Substitutions in a minibinder against a bacterial cupin

The starting design is a helical minibinder of 82 residues that lays its first and fourth helices across strands and loops of its target, a bacterial cupin type-2 domain-containing protein. Every structure and effect described here is computed, not measured.

Target: MNSEIKKQSEARIFMEGAEMCRLYYKTDKLTFGSSQLSPGQTGAVDKGHPNSHEVFFCVRGTVLLMCGDKYYEMHEGDAVLVPPSEPHQLTNIGSEIALVTWSLAPSEN

Starting binder: SKKAKILERVVRASIALKNQLDKIKKASKKVKKQISKFLKDPSKKNQRKLKKTLKKNIKKIKSTSNRVFMKYIIDKLGLLLQ

Predicted structure:
Amino acid sequence: MNSEIKKQSEARIFMEGAEMCRLYYKTDKLTFGSSQLSPGQTGAVDKGHPNSHEVFFCVRGTVLLMCGDKYYEMHEGDAVLVPPSEPHQLTNIGSEIALVTWSLAPSEN
Amino acid sequence: SKKAKILERVVRASIALKNQLDKIKKASKKVKKQISKFLKDPSKKNQRKLKKTLKKNIKKIKSTSNRVFMKYIIDKLGLLLQ
């Protein structure tokens, strides 16, 4: 495996509710992507990942992450670990376009 | 200010909650009405009324997502009203 770059324009875009997702890499060991939300928008509920850990990292904005029956208010630079099989959902509760990354390890099949 | 940022986040969360409730056929009319009043006028009076209405209804809500939104709003209104 060689190192490679994937520019934002090359990432695969898909929607999860109002959440604009970009998938950058999916290997057997790691899935990495990003999600963008306009102010007040809420993504779809993700039922969780039974065999993987997932980390959300807030790059920009203020995001409410609902995880199970709990919530986490994320600001720029904050990270949340989502355990296997935990339902979760993102909401932009700020006034600017929010950007978060998500890392899932190992990847799902 | 700190309280102004908290209020902004409560307004955004209330918009998100109302949008989810509008998709539900039998969503509580009292909750939606009180959210609408708060969004038009987020005064302390309407903050208190919204908090009270959400507290009365949170245990009746079957959607985990909606309960968490309500919990967030209740918690932050508590901070604003101190």

On binder helix 1, R9 forms a salt bridge with target E73, R12 lies against target P39, I93 and G94, and E8 and Q20 hydrogen-bond to target S95 and Q89, respectively. On helix 4, V68, F69 and Y72 cover a largely hydrophobic patch that includes target L64, M66, Y71 and I93. Around it, binder S65, D75 and K76 make polar contacts with target Q89, Y71 and E73, in that order. Each candidate is built from the best design so far, the incumbent.

The A16T, S65W, Y72T candidate, set against the starting design, is predicted to be a weaker binder. T16 makes no lasting contact, and T72 gives up the tyrosine's hold on target L64, Y71 and I93. The binder sits differently, with W65 against target S38, P39 and I97, so no one substitution can be blamed.

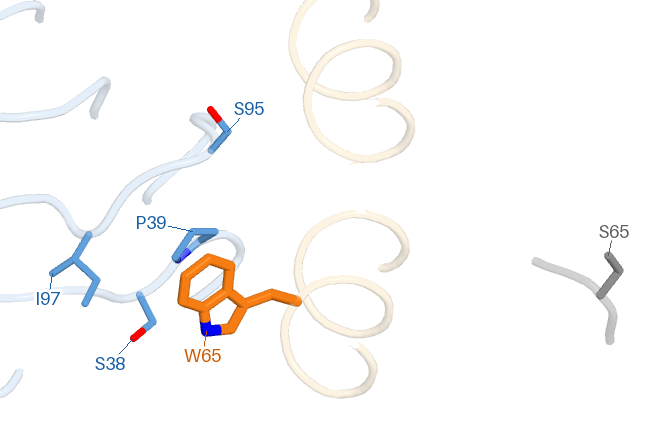
S65W near target S38, P39 and I97, with the old binder laid onto the new pose, the old side chain gray, the new orange and target residues blue. Dashes in these pictures mark polar contacts in a single prediction; the text counts only contacts that most of the models share.

The modeled complex suggests that F69L tightens binding. Phenylalanine spans target L64, M66 and T91, whereas leucine rests mainly on M66. Binder Q20 moves to target T42, and both it and E8 lose their hydrogen bonds. The smaller side chain may let the helices settle better, although the contacts alone do not explain the gain. F69L is carried forward.

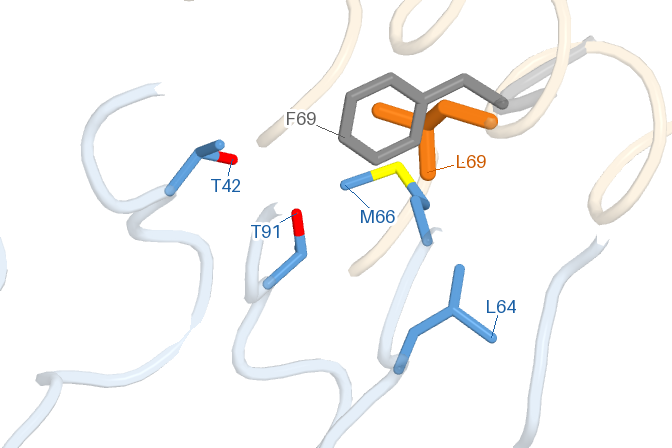
F69L with target L64, M66 and T91.

Carrying R9D, R12E and Y72G, the binder is predicted to interact far more weakly than the incumbent. No reliable placement emerges. Plausibly, D9 repels target E73, its former salt-bridge partner, while E12 and G72 remove packing around target I93.

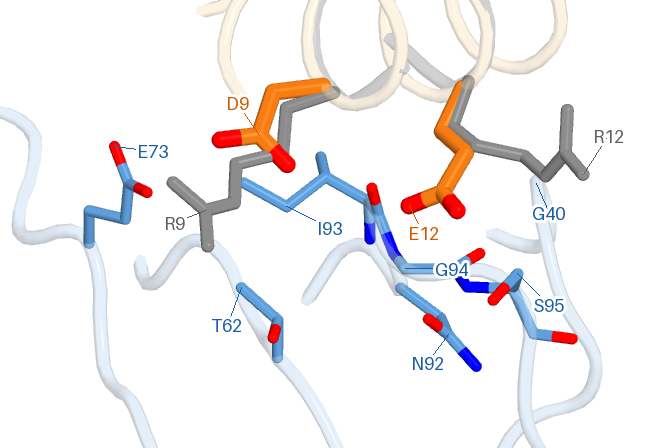
R12E and R9D, laid onto the earlier pose, near target E73, I93 and G94.

Predicted engagement of the target by the R9T, V68L candidate wanes sharply. T9 still touches target I93 but loses the salt bridge to E73. L68 keeps target M66 and D69 while trading Y71 for K70. The lost charge pair is a likely cause, though the bulkier leucine may contribute.

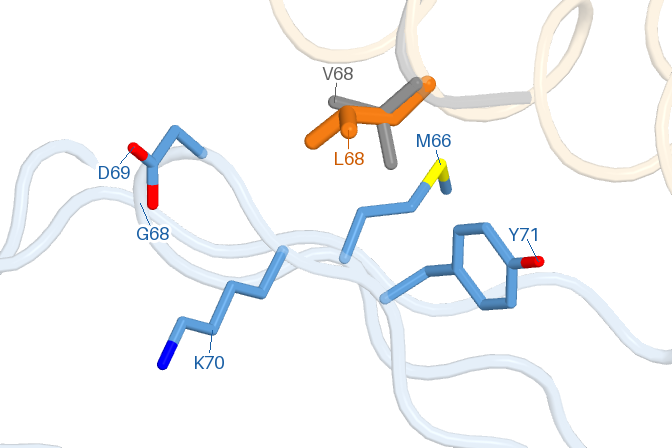
V68L with target M66, D69, K70 and Y71.

The S65E candidate is expected to be a weaker binder than the incumbent. Serine hydrogen-bonds to target Q89, whereas glutamate lies along V45 and Q89 without that bond. In this background, the added packing apparently fails to repay the loss.

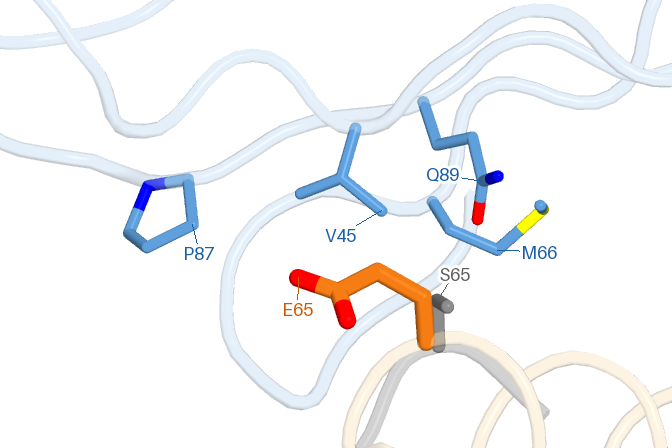
S65E with target V45 and Q89.

Modeling suggests that R9I with I15P greatly loosens binding, and the binder finds no dependable position. Isoleucine cannot pair with target E73. Binder I15 only grazes target G40, but proline lacks the backbone NH that a helix needs and may distort helix 1.

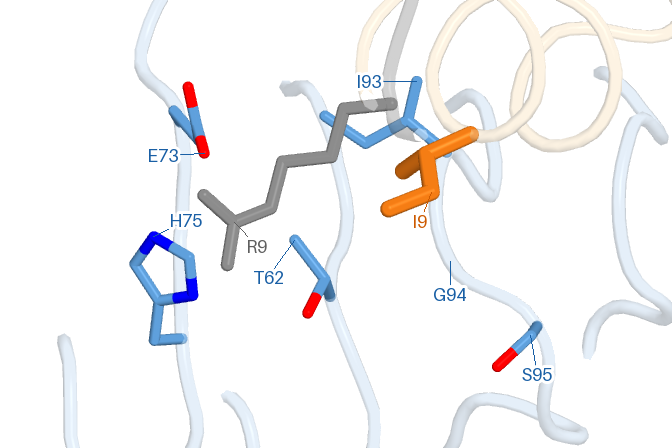
R9I, laid onto the earlier pose, near target T62, E73 and I93.

With R9N, A16G and S65E, the computed interaction is far weaker than the incumbent's. G16 gains a backbone hydrogen bond to target G40, which binder R12 and I15 now also lean on. However, N9 loses the salt bridge and E65 the bond to target Q89, and glycine tends to destabilize helices. The closer approach seems too little compensation.

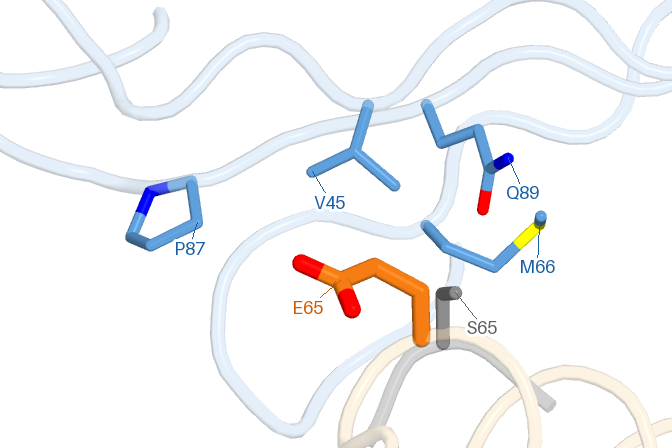
S65E with target V45, P87 and Q89.

Modeled engagement by the R12H, S65T, D75Y candidate falls steeply. The original residues hydrogen-bond to the target's G94 backbone, Q89 and Y71, respectively. All these bonds are put at risk, but the new complex is too uncertain to show which matters.

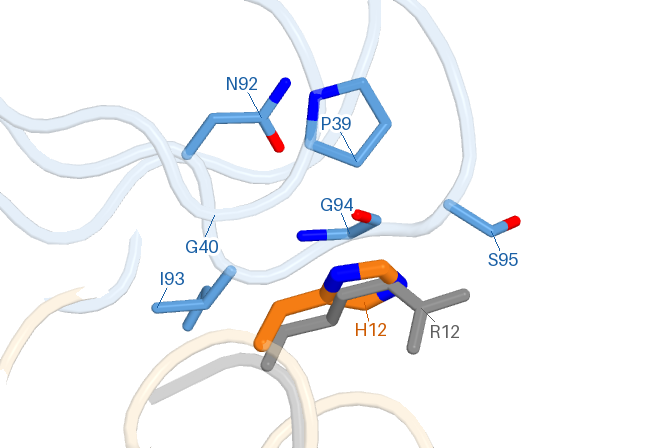
R12H with target P39, I93 and G94.

The R12Y, Q20D, D75E candidate is a much weaker predicted binder than the incumbent. Y12 spreads over target P39, G40 and I93 through S95, giving up arginine's bond to the G94 backbone. E75 keeps the bond to target Y71, while the shorter D20 scarcely reaches target T42. Contacts are also gained elsewhere, so the size of the loss is not readily explained.

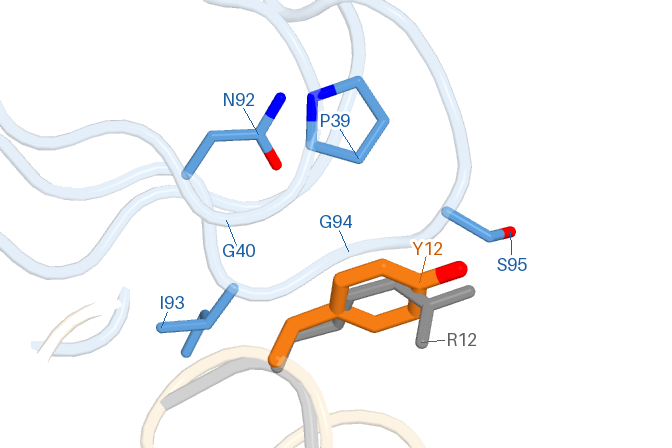
R12Y with target P39, G40, I93 and S95.

The modeled complex suggests that R12Y with S65E tightens binding. The tyrosine ring covers target P39, I93, G94 and now S95, and binder E8 regains its hydrogen bond to that serine. E65 again lies along target V45 and Q89. Because S65E alone is unfavorable in the same background, the gain points to Y12, whose flat ring probably suits the proline and glycine of these loops. Both substitutions enter the incumbent.

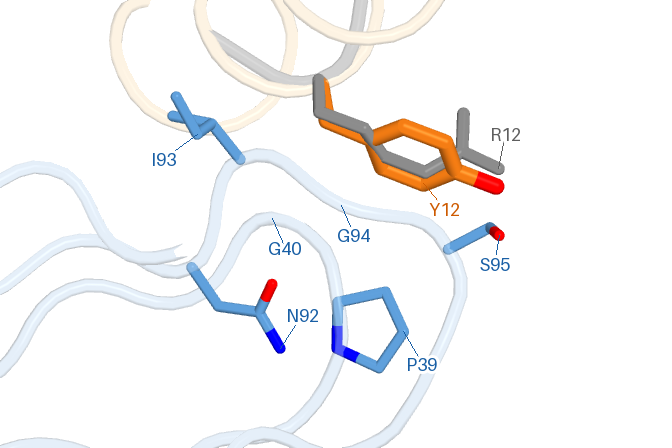
R12Y with target P39, I93, G94 and S95.

Carrying K51R, the binder forms a predicted interaction that about matches the incumbent's. This helix 3 position keeps its charge, and neither side chain holds on to the target. K51 stays.

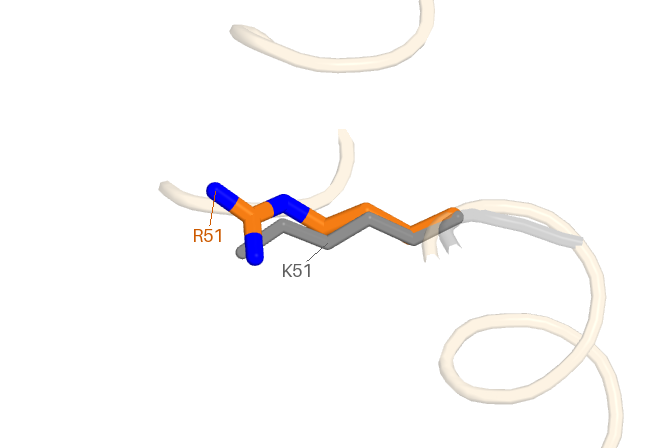
K51R, with no target residue close enough to draw.

Computed engagement by the I24F, T64I, E65S candidate persists essentially unchanged. Loop position 24 stays off the target, I64 only brushes target G68, and S65 recovers the hydrogen bond to target Q89. Glutamate at 65 thus appears dispensable, but the incumbent stands.

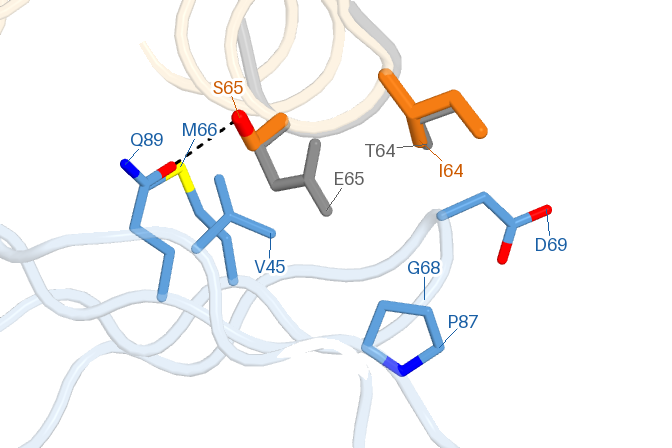
E65S and T64I with target V45, G68 and Q89.

The Q20N, L69M candidate is predicted to be a far weaker binder. The shorter N20 lets go of target T42, and binder A16 loses its contact with target G40. M69 reaches target L64, M66 and T91, as phenylalanine does in the starting design. A loosened helix 1 or a poorer fit at 69 could be responsible.

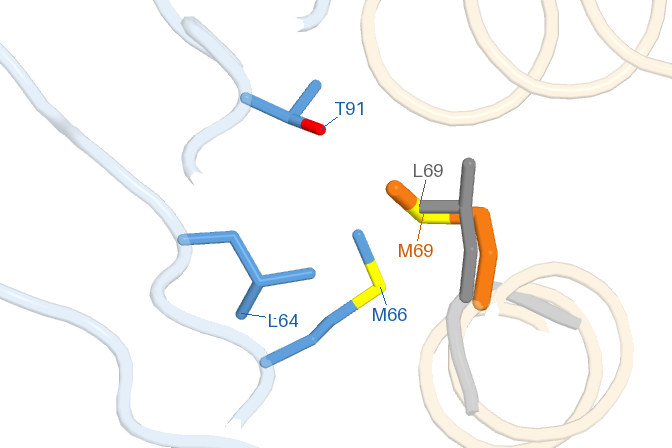
L69M with target L64, M66 and T91.

Modeling indicates that A16N with L69W loosens binding severely, leaving no trustworthy arrangement of the complex. In the incumbent, A16 sits against target G40 and L69 lightly meets target L64 and M66. Enlarging both may crowd the interface.

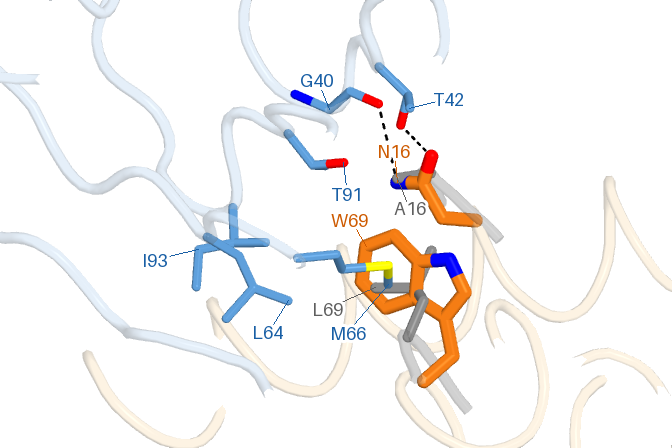
L69W and A16N with target G40, L64, M66 and T91.

With K32M, the binder's predicted interaction is weaker than the incumbent's. Neither residue at this helix 2 position makes lasting contact with the target, so the interface offers no explanation.

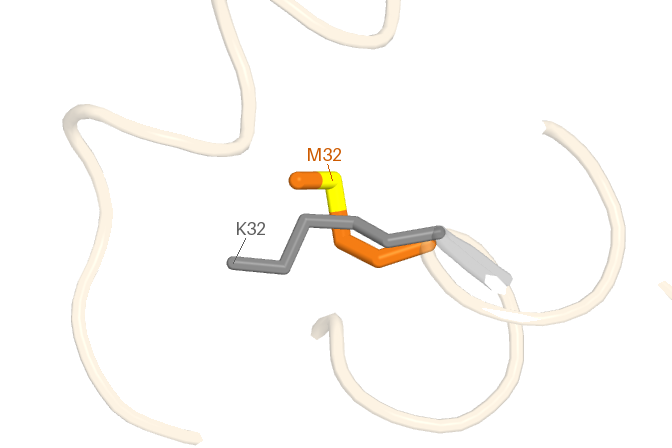
K32M, with no target residue close enough to draw.

Expected engagement by the R9H, E65S, L69M candidate wanes. H9 touches target T62 and I93 and replaces the salt bridge to E73 with a hydrogen bond. S65 bonds to target Q89, and M69 meets target M66 and T91. Keeping a polar link from position 9 may soften the loss, though the accompanying substitutions blur that inference.

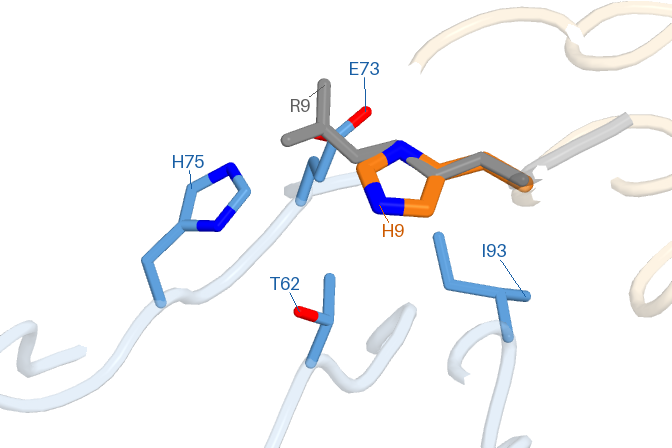
R9H with target T62, E73 and I93.

The R9D, N19L candidate, set against the incumbent, is a far weaker binder in the prediction and cannot be placed with confidence. Aspartate would put a negative charge beside target E73, and leucine's side chain cannot make the hydrogen bond that binder N19 offers the backbone of target G40.

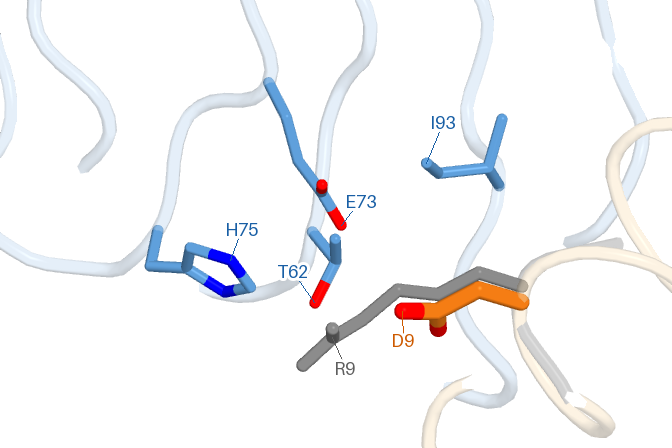
R9D with target E73, H75 and I93.

The modeled complex suggests that N57E, K62P and L79I together tighten binding. They lie in helix 3, the following loop and helix 4, and none has a persistent target contact before or after. The effect may be indirect, perhaps through a stiffer loop or steadier helices, but no single substitution can be credited. All three are carried forward.

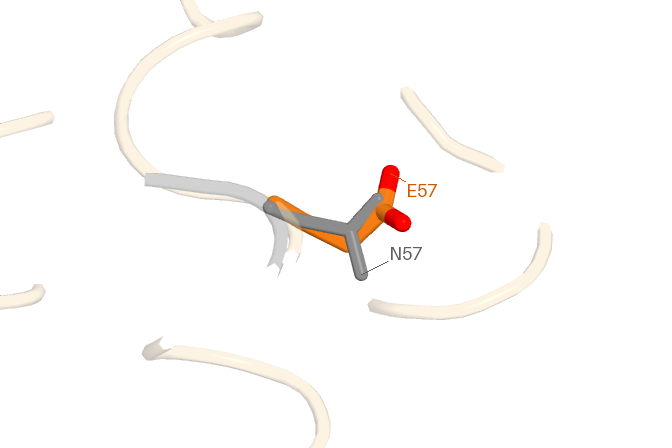
N57E, with no target residue close enough to draw.

Carrying Y72W, the binder forms a weaker predicted interaction than the incumbent. Tryptophan keeps tyrosine's packing against target L64, Y71 and I93 and its hydrogen bond to E73. Binder R9, however, shifts its packing from target E73 to T62, suggesting that the larger ring disturbs this neighbor. Y72 stays.

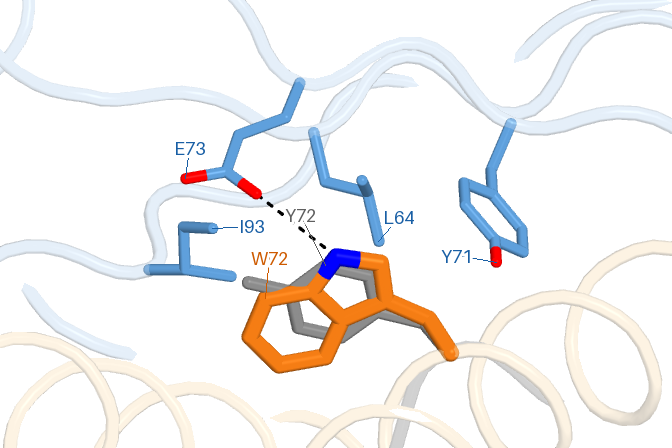
Y72W with target L64, Y71, E73 and I93.

The best design overall carries R12Y, N57E, K62P, S65E, F69L and L79I. It is predicted to bind far better than the starting design, and its interface is modeled with confidence.

Final binder: SKKAKILERVVYASIALKNQLDKIKKASKKVKKQISKFLKDPSKKNQRKLKKTLKKEIKKIPSTENRVLMKYIIDKLGILLQ

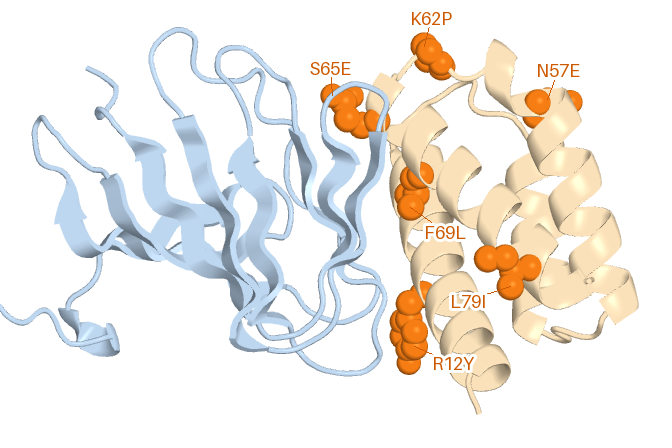
The whole final complex, with the target pale blue, the binder pale orange and side chains that differ from the start as orange spheres.

On helix 1, the predictions favor arginine at 9 to pair with target E73 and tyrosine at 12 to cover target P39 and I93 through S95. Every candidate that replaces R9 fares worse, although each has other substitutions too. Similarly mixed candidates support a small alanine at 16 and a hydrogen-bonding asparagine at 19 beside target G40, and a glutamine at 20 long enough to reach target T42.

On helix 4, they favor modest hydrophobic side chains, V68 and L69, over target M66, with Y72 against target L64, Y71 and I93 and D75 bonded to target Y71. Position 65 appears to accept serine or glutamate once Y12 is present. The predictions argue against an acid at 9, proline or glycine within helix 1, an aromatic ring at 69, and shrinking or enlarging the tyrosine at 72. On this surface, fit seems to matter more than how much of the target a side chain touches.